A binder for this site on a SnoaL-like domain-containing protein from Hyphomonadaceae faces a mixed chemical problem: it must cover aromatic and aliphatic side chains on helices, strands and loops while accommodating the charged groups among them. Our binder is a nanobody, numbered sequentially along its chain, as is the target. Every structure and every verdict on binding comes from computation rather than measurement.

Target sequence: MGKEAFSRWLAAYAAALSNGNWTSCAKLFTEDAIFLPTPFDSPVRGGDRISAHLQAAWSRFDRVDFTAEAIAPGWAHWHVAAGLDVLEESVRFDGLLNAEFTGAEACTRLVLWTESLSPHEDDILAQRDA

Starting nanobody: QVQLVESGGGLVQAGGSLRLSCAASGFTLGLSVVHWYRQAPGKEREWVAAILVILGSGHYADSVKGRFTISRDNAKNTVYLQMNSLKPEDTAVYYCNVILLLTTEPKYDYWGQGTQVTVSA

Predicted complex (target, then binder):
Amino acid sequence: MGKEAFSRWLAAYAAALSNGNWTSCAKLFTEDAIFLPTPFDSPVRGGDRISAHLQAAWSRFDRVDFTAEAIAPGWAHWHVAAGLDVLEESVRFDGLLNAEFTGAEACTRLVLWTESLSPHEDDILAQRDA
Amino acid sequence: QVQLVESGGGLVQAGGSLRLSCAASGFTLGLSVVHWYRQAPGKEREWVAAILVILGSGHYADSVKGRFTISRDNAKNTVYLQMNSLKPEDTAVYYCNVILLLTTEPKYDYWGQGTQVTVSA
């Protein structure tokens, strides 16, 4: 898949998450697609289940502002600002994604690497100092 | 399986201090909001404080601001409520409540059993 086609898919993905359009989100994946929310999680299979998983994962936040920039075909740097209105706070997430495709612009495999903005955690991605 | 254990309650004289603990097992608190609530006999449960654990930022009800401090110890997977300058009006059962922010599990809202705080005049 070329970089322009991937950028279109990525924009559609970011928009679906930001706008909460879960029907559109499900259509971004093939029927047999595999989603790894982290490399250590059990796979989520199928576009409907992947969309439901993403909906559930982000639903505790009042707002989600998902942005992403393609850095190579099938690779993107992404960012989320997720709001908690009662606390007047925003949690920020940053990471990489890898997306694989067939020729139909539907994702067959999506993997996320996620970093949350925190001083210190037991997150394996943050462990370089201890 | 998530478990929350509050501790640190007890009897204290007015003006004294106590530190409550909320220790979690079964998940890491990092992507959660931890609340403290309290309930005096015959009254509605009252929100006291919250921490957005990943940022470490504390939020307080006006009635406790300046006297109570919420904090975390990520290594112990525990949130604390330091209660200073205690007043008889602070007498209540204190409950820890955890809201998991980024979870796909149907249950995302967990409560401890409560710990009694009694402030004598």
């Amino acid at each position: 898949m070329g970089k322009e086609a991937f950028s279109r898919w990525l924009a559609a993905y970011a928009a679906a998450l930001s706008n909460g359009n879960w029907t559109s989100c499900a259509k971004l994946f093939t029927e047999d697609a595999i989603f790894l929310p982290t490399p250590f999680d059990s796979p989520v299979r199928g576009g409907d289940r992947i969309s439901a998983h993403l909906q559930a994962a982000w639903s505790r936040f009042d707002r989600v502002d998902f942005t992403a920039e393609a850095i190579a075909p099938g690779w993107a740097h992404w960012h989320v600002a997720a709001g908690l209105d009662v606390l007047e706070e925003s949690v920020r997430f940053d990471g990489l994604l890898n997306a694989e495709f067939t020729g139909a612009e539907a994702c067959t495999r999506l993997v996320l690497w996620t970093e949350s903005l925190s001083p210190h955690e037991d997150d394996i991605l943050a462990q370089r100092d201890a | 399986q998530v478990q929350l254990v509050e501790s640190g309650g007890g009897l204290v004289q007015a003006g004294g201090s106590l530190r409550l603990s909320c220790a979690a097992s079964g998940f890491t608190l990092g992507l959660s909001v931890v609340h403290w609530y309290r309930q005096a006999p015959g009254k509605e449960r009252e929100w006291v404080a919250a921490i957005l654990v990943i940022l470490g930022s504390g939020h307080y009800a006006d009635s406790v601001k300046g006297r109570f401090t919420i904090s975390r110890d990520n290594a112990k997977n525990t949130v604390y409520l330091q209660m200073n300058s205690l007043k008889p009006e602070d007498t209540a059962v204190y409950y820890c409540n955890v809201i998991l922010l980024l979870t796909t599990e149907p249950k995302y809202d967990y409560w401890g059993q409560g710990t009694q705080v009694t402030v004598s005049a």

The starting nanobody is our first working design. The mutation I54G removes a CDR2 side chain that lies against the target's Val91, Ser116 and Ser118, at a position whose backbone hydrogen-bonds to Ser118. It is predicted to render the binder less sticky and is dropped. No reliable pose emerges, but glycine plausibly sacrifices packing and loosens the loop.

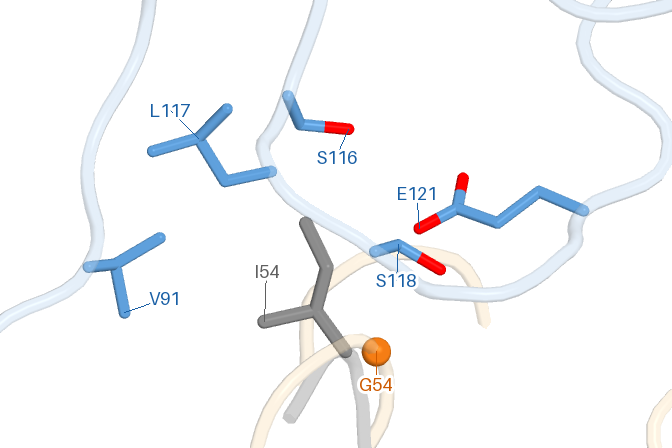
I54G is overlaid on the earlier pose, with the old side chain gray, the new residue orange, and target residues including Val91, Ser116 and Ser118 blue. In every panel, a dashed line is a polar contact in that particular model; the discussion ignores those that don't recur across predictions.

In L31R/I54L/L55F, Ile54 changes along with Leu31 of CDR1, which touches target Phe93, and Leu55, which grazes target Glu89, Ser90 and Leu117. The combination reduces predicted binding and is set aside. Its placement is uncertain; a charge beside Phe93 or a reshaped CDR2 could be responsible.

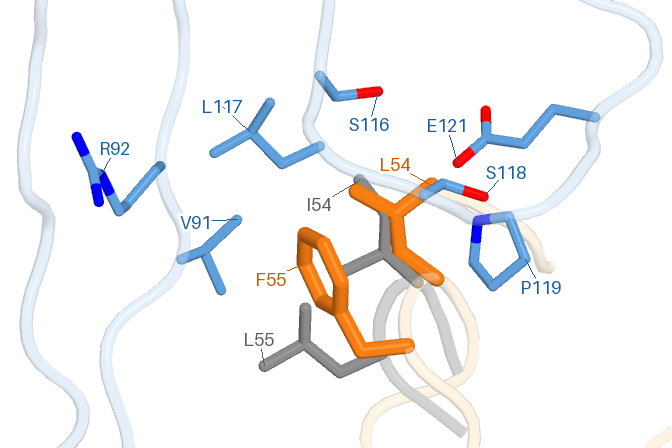
I54L and L55F are overlaid on the earlier pose near target Val91, Leu117 and Ser118.

L102Y alters a CDR3 leucine nestled against target Ala57, Trp58 and Phe93. If it goes ahead, the working design is expected to remain the better binder. The variant has no dependable pose, though tyrosine's hydroxyl may be poorly suited to this nonpolar patch.

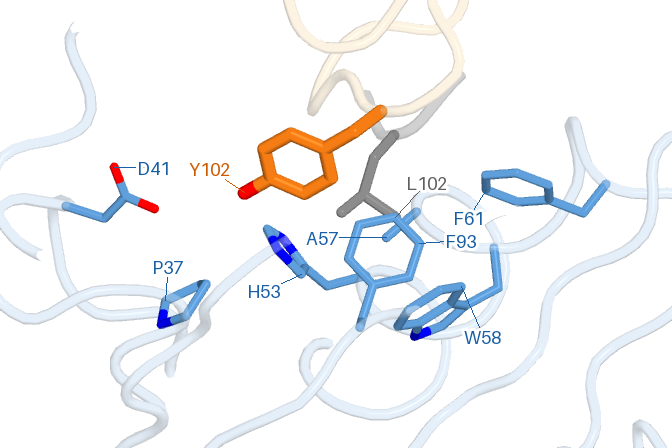
L102Y is overlaid on the earlier pose among target Ala57, Trp58, Phe61 and Phe93.

L31G/L100T/T104P removes the leucine beside target Phe93 and changes CDR3, where Leu100 brushes target Arg60 and Thr104 rests on the helical His53, Ala56 and Ala57. The modelled binder is about as sticky as before, so the working design stands. The pose shifts, however. Gly31 has no steady partner, Thr100 still brushes Arg60, and Pro104 meets target Trp58 and Phe93 while its backbone bonds to Arg60. The binder's Leu52 loses its packing as Trp47, Leu101 and Leu102 gain contacts, so gains and losses may cancel.

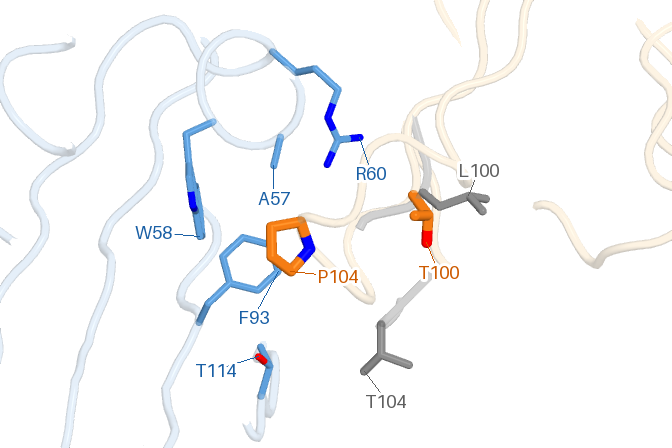
T104P and L100T appear near target Trp58, Arg60 and Phe93, with the old binder laid onto the new pose.

L102F/T103I/T104L replaces the CDR3 stretch lying along the target helix, including Thr103, which only skims target Ala56 and Ala57. In this binder, the set lowers predicted binding and is discarded. With no trustworthy pose, the loss cannot be assigned to any one mutation.

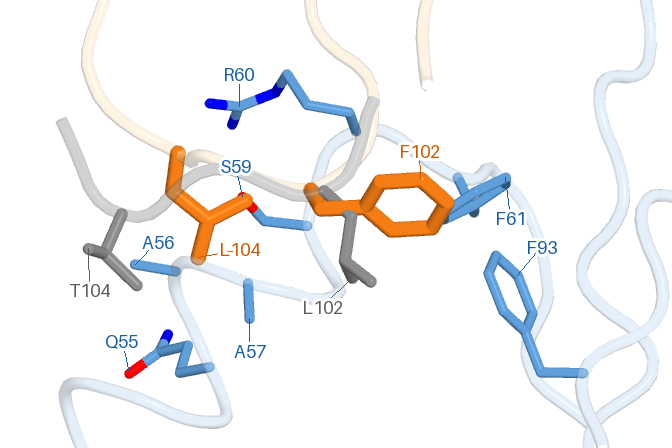
L102F and T104L are overlaid on the earlier pose near target Ala56, Ala57, Phe61 and Phe93.

G30S/L31N/K107E changes the leucine touching target Phe93, together with Gly30 and Lys107, which lack steady contacts. Should these mutations be made, the working design is predicted to stay ahead. The variant cannot be placed confidently, but a polar amide may be a poor neighbor for that aromatic ring.

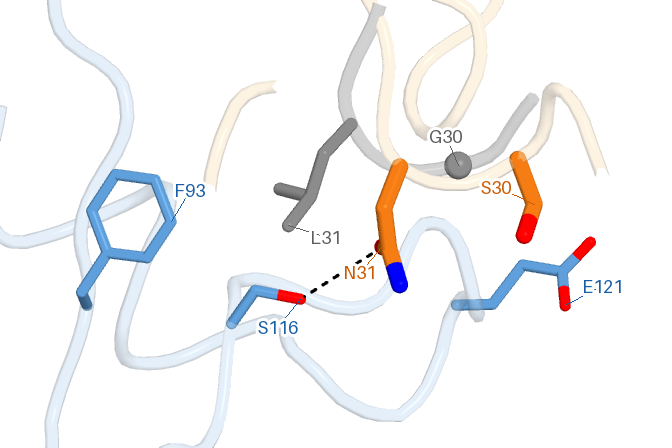
L31N and G30S are shown with target Phe93, Ser116 and Glu121.

L52F/S57R/L102I changes Leu102 and two CDR2 residues: Leu52, which contacts target Leu84, Glu89 and Val91, and Ser57, which hydrogen-bonds to Glu89. The binder is computed to become less sticky, and the set is dropped. No convincing pose is found, so crowding by the larger CDR2 side chains is only a conjecture.

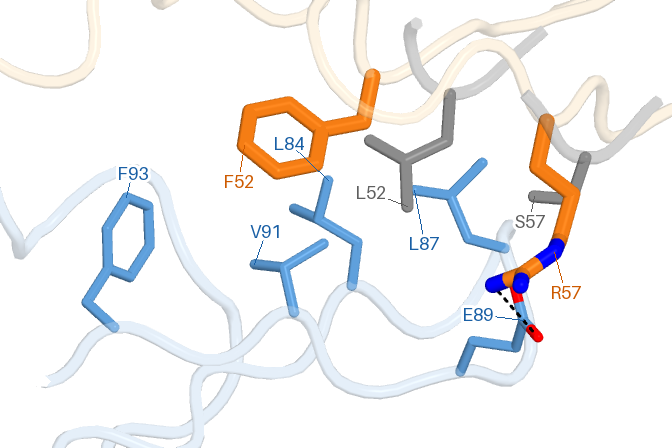
L52F and S57R are shown with target Leu84, Leu87, Glu89 and Val91.

L55M/G56N/L102F alters the lightly engaged Leu55, the unengaged Gly56, and the leucine against target Ala57, Trp58 and Phe93. In this binder, the combination boosts predicted binding and becomes the working design. Phe102 keeps the leucine's partners, Met55 reaches target Pro119, Asn56 grazes target His120, and Leu31 adds target Ser116. A phenyl ring probably suits the aromatic patch, although this variant does not isolate it. L102F also appeared in a losing set, so the accompanying mutations matter.

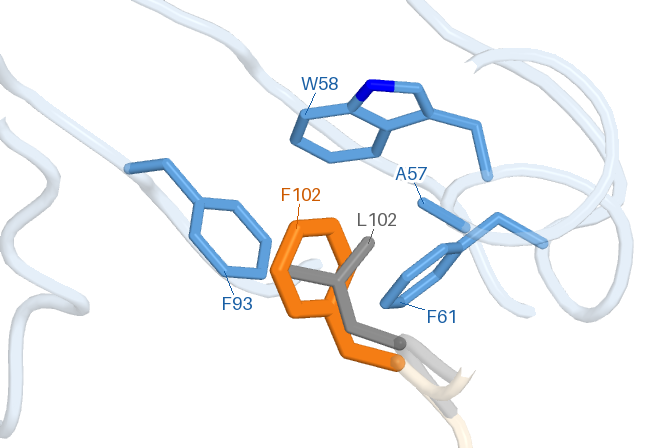
L102F is shown among target Ala57, Trp58, Phe61 and Phe93.

L31I moves the branch point of the side chain now touching target Phe93 and Ser116. If it goes ahead, the working design is expected to be outperformed, so it is adopted. Ile31 retains Phe93 and trades Ser116 for Val91. Meanwhile Phe102 gains target Phe61, and the Leu100 backbone bonds to target Arg60. Since the two isomers are similarly hydrophobic, better shape matching is the likely cause.

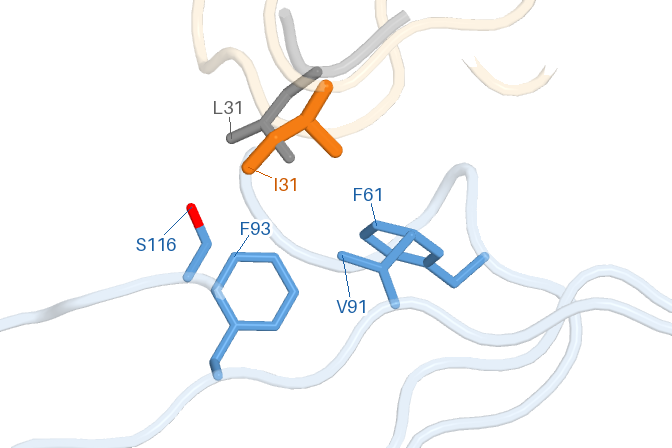
L31I is shown with target Phe61, Val91, Phe93 and Ser116.

I31L/S57R/T104N reverses that mutation and replaces both the serine bonded to target Glu89 and the threonine on the target helix. It renders the binder far less sticky in the prediction and is rejected. Arg57 forms a salt bridge with Glu89, and Asn104 hydrogen-bonds to target Asp41 and His53. Yet the pose shifts, separating Ile54 from target Val91 and Phe102 from target Phe61, and breaking a backbone bond from Thr103 to target Arg60. New polar pairs must pay for shedding water, and apparently do not offset these losses.

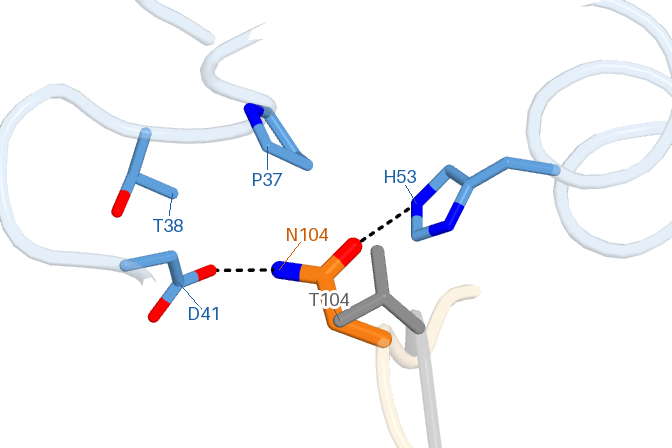
T104N appears near target Pro37, Asp41 and His53, with the old binder laid onto the new pose.

In E105D/K107E/Y108F, all within CDR3, only Tyr108 has a steady partner, target Arg60. The set raises predicted binding and is carried forward. Phe108 still lies against Arg60, and neither acidic residue makes a lasting contact, so the contacts do not explain the gain.

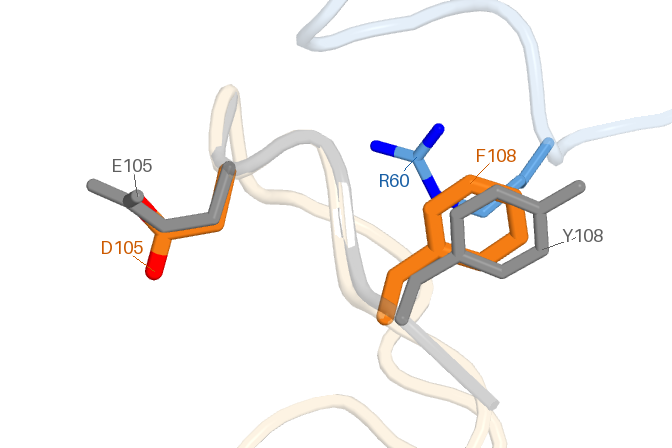
Y108F and E105D are shown with target Arg60.

L52S/I54F/L101Y changes the CDR2 residues that share target Val91, plus Leu101, which contacts target Phe61 and Leu84. If it goes ahead, the working design is predicted to be the better binder by far. No pose is reliable, but exchanging fitted aliphatic groups for a small polar one and bulky rings could create both gaps and clashes.

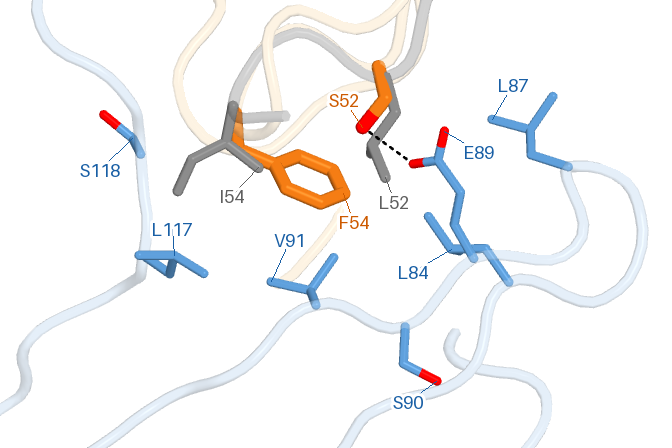
I54F and L52S are shown with target Leu84, Glu89, Val91 and Ser118.

F102M replaces the ring surrounded by target Ala57, Trp58, Phe61 and Phe93. It leaves the modelled binder less sticky, so Phe102 stays. Methionine reaches the same partners, which suggests that a rigid, flat ring fits these aromatic neighbors better than a flexible chain.

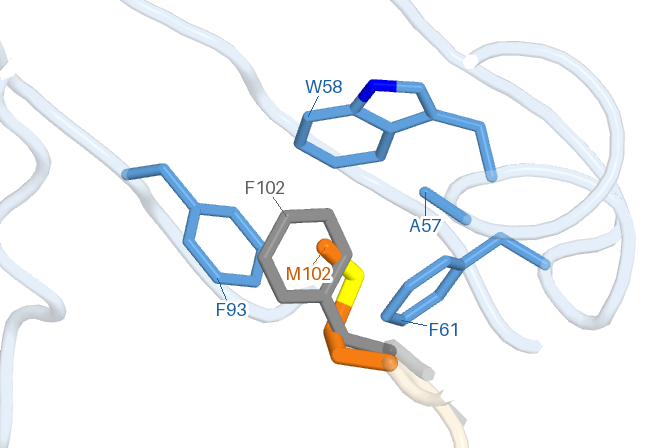
F102M is shown among target Ala57, Trp58, Phe61 and Phe93.

L100V/F102L/T104S trims that same ring, the leucine whose backbone bonds to target Arg60, and the threonine on the target helix. In this binder, the set reduces computed binding and is dropped. Val100 and Leu102 preserve the old contacts, while Ser104 hydrogen-bonds to target His53 but leaves Ala56 and Ala57. Thr103 gains a backbone bond to Ala57, whereas Ile31 loses target Val91 and Ile54 loses target Leu117. Smaller side chains probably fill the interface less fully.

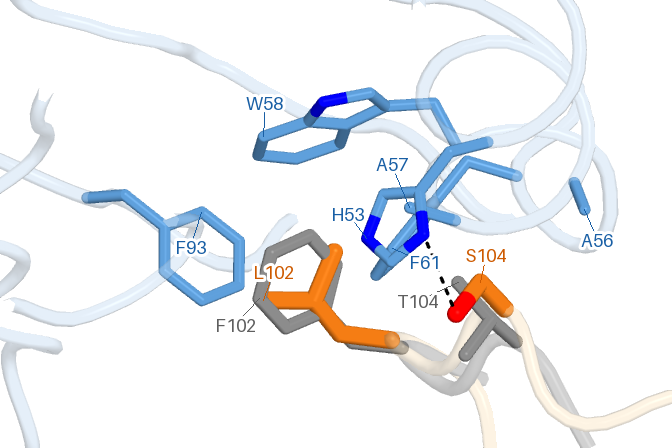
F102L and T104S are shown with target His53, Ala57, Trp58 and Phe93.

L52P/T103V/F108W changes the leucine on the target's strands and two partners of target Arg60: Thr103, through its backbone, and Phe108, through packing. Were it adopted, predicted binding would fall far below that of the working design. The variant has no credible pose; proline may distort CDR2, but its effect is not isolated.

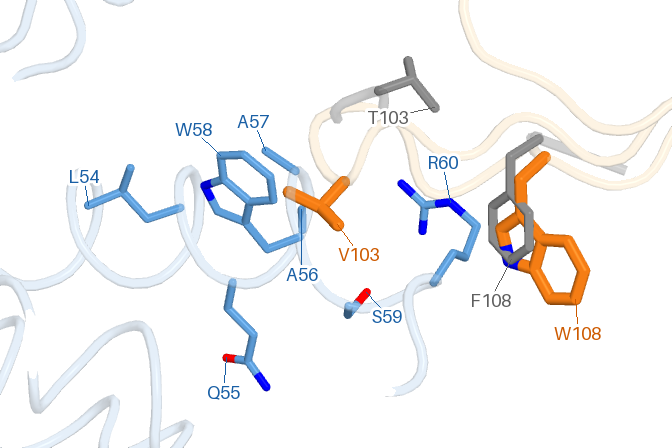
T103V and F108W are overlaid on the earlier pose near target Ala56, Ala57 and Arg60.

The best design overall therefore carries L31I/L55M/G56N/L102F/E105D/K107E/Y108F. It is predicted to bind far better than the starting nanobody, with a confidently modelled interface.

Final nanobody: QVQLVESGGGLVQAGGSLRLSCAASGFTLGISVVHWYRQAPGKEREWVAAILVIMNSGHYADSVKGRFTISRDNAKNTVYLQMNSLKPEDTAVYYCNVILLFTTDPEFDYWGQGTQVTVSA

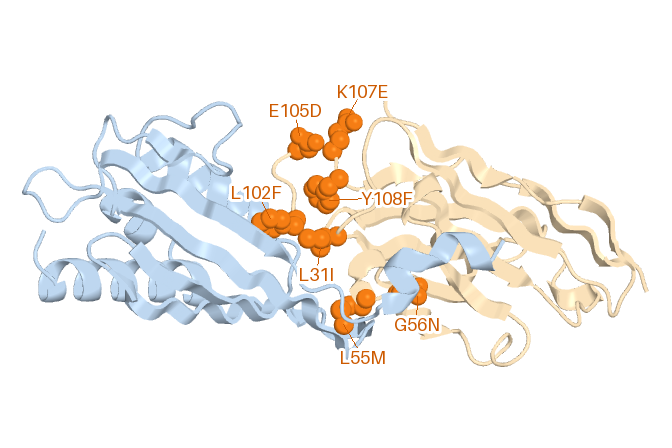
The whole final complex is shown with the target pale blue, the binder pale orange, and side chains that differ from the start as orange spheres.

The predictions favor a binder with closely fitted hydrophobic side chains. Single mutations give the clearest evidence: phenylalanine at 102 against target Trp58, Phe61 and Phe93, isoleucine at 31 against target Val91 and Phe93, and a retained isoleucine at 54, whose backbone also bonds to target Ser118. The binder's Val33, Leu52, Met55 and Leu101 extend this nonpolar surface, and Thr104 covers the target helix. Around it, Ser57 and His59 hydrogen-bond to target Glu89, while Phe108 and the backbones of Leu100 and Thr103 engage target Arg60.

The predictions disfavor glycine at 54 and tyrosine or methionine at 102. Less certainly, because the mutations came in groups, they disfavor polar residues at 31, arginine at 57 and replacement of Leu52. A new salt bridge or hydrogen bond appears to be a poor trade here when it comes at the expense of hydrophobic packing.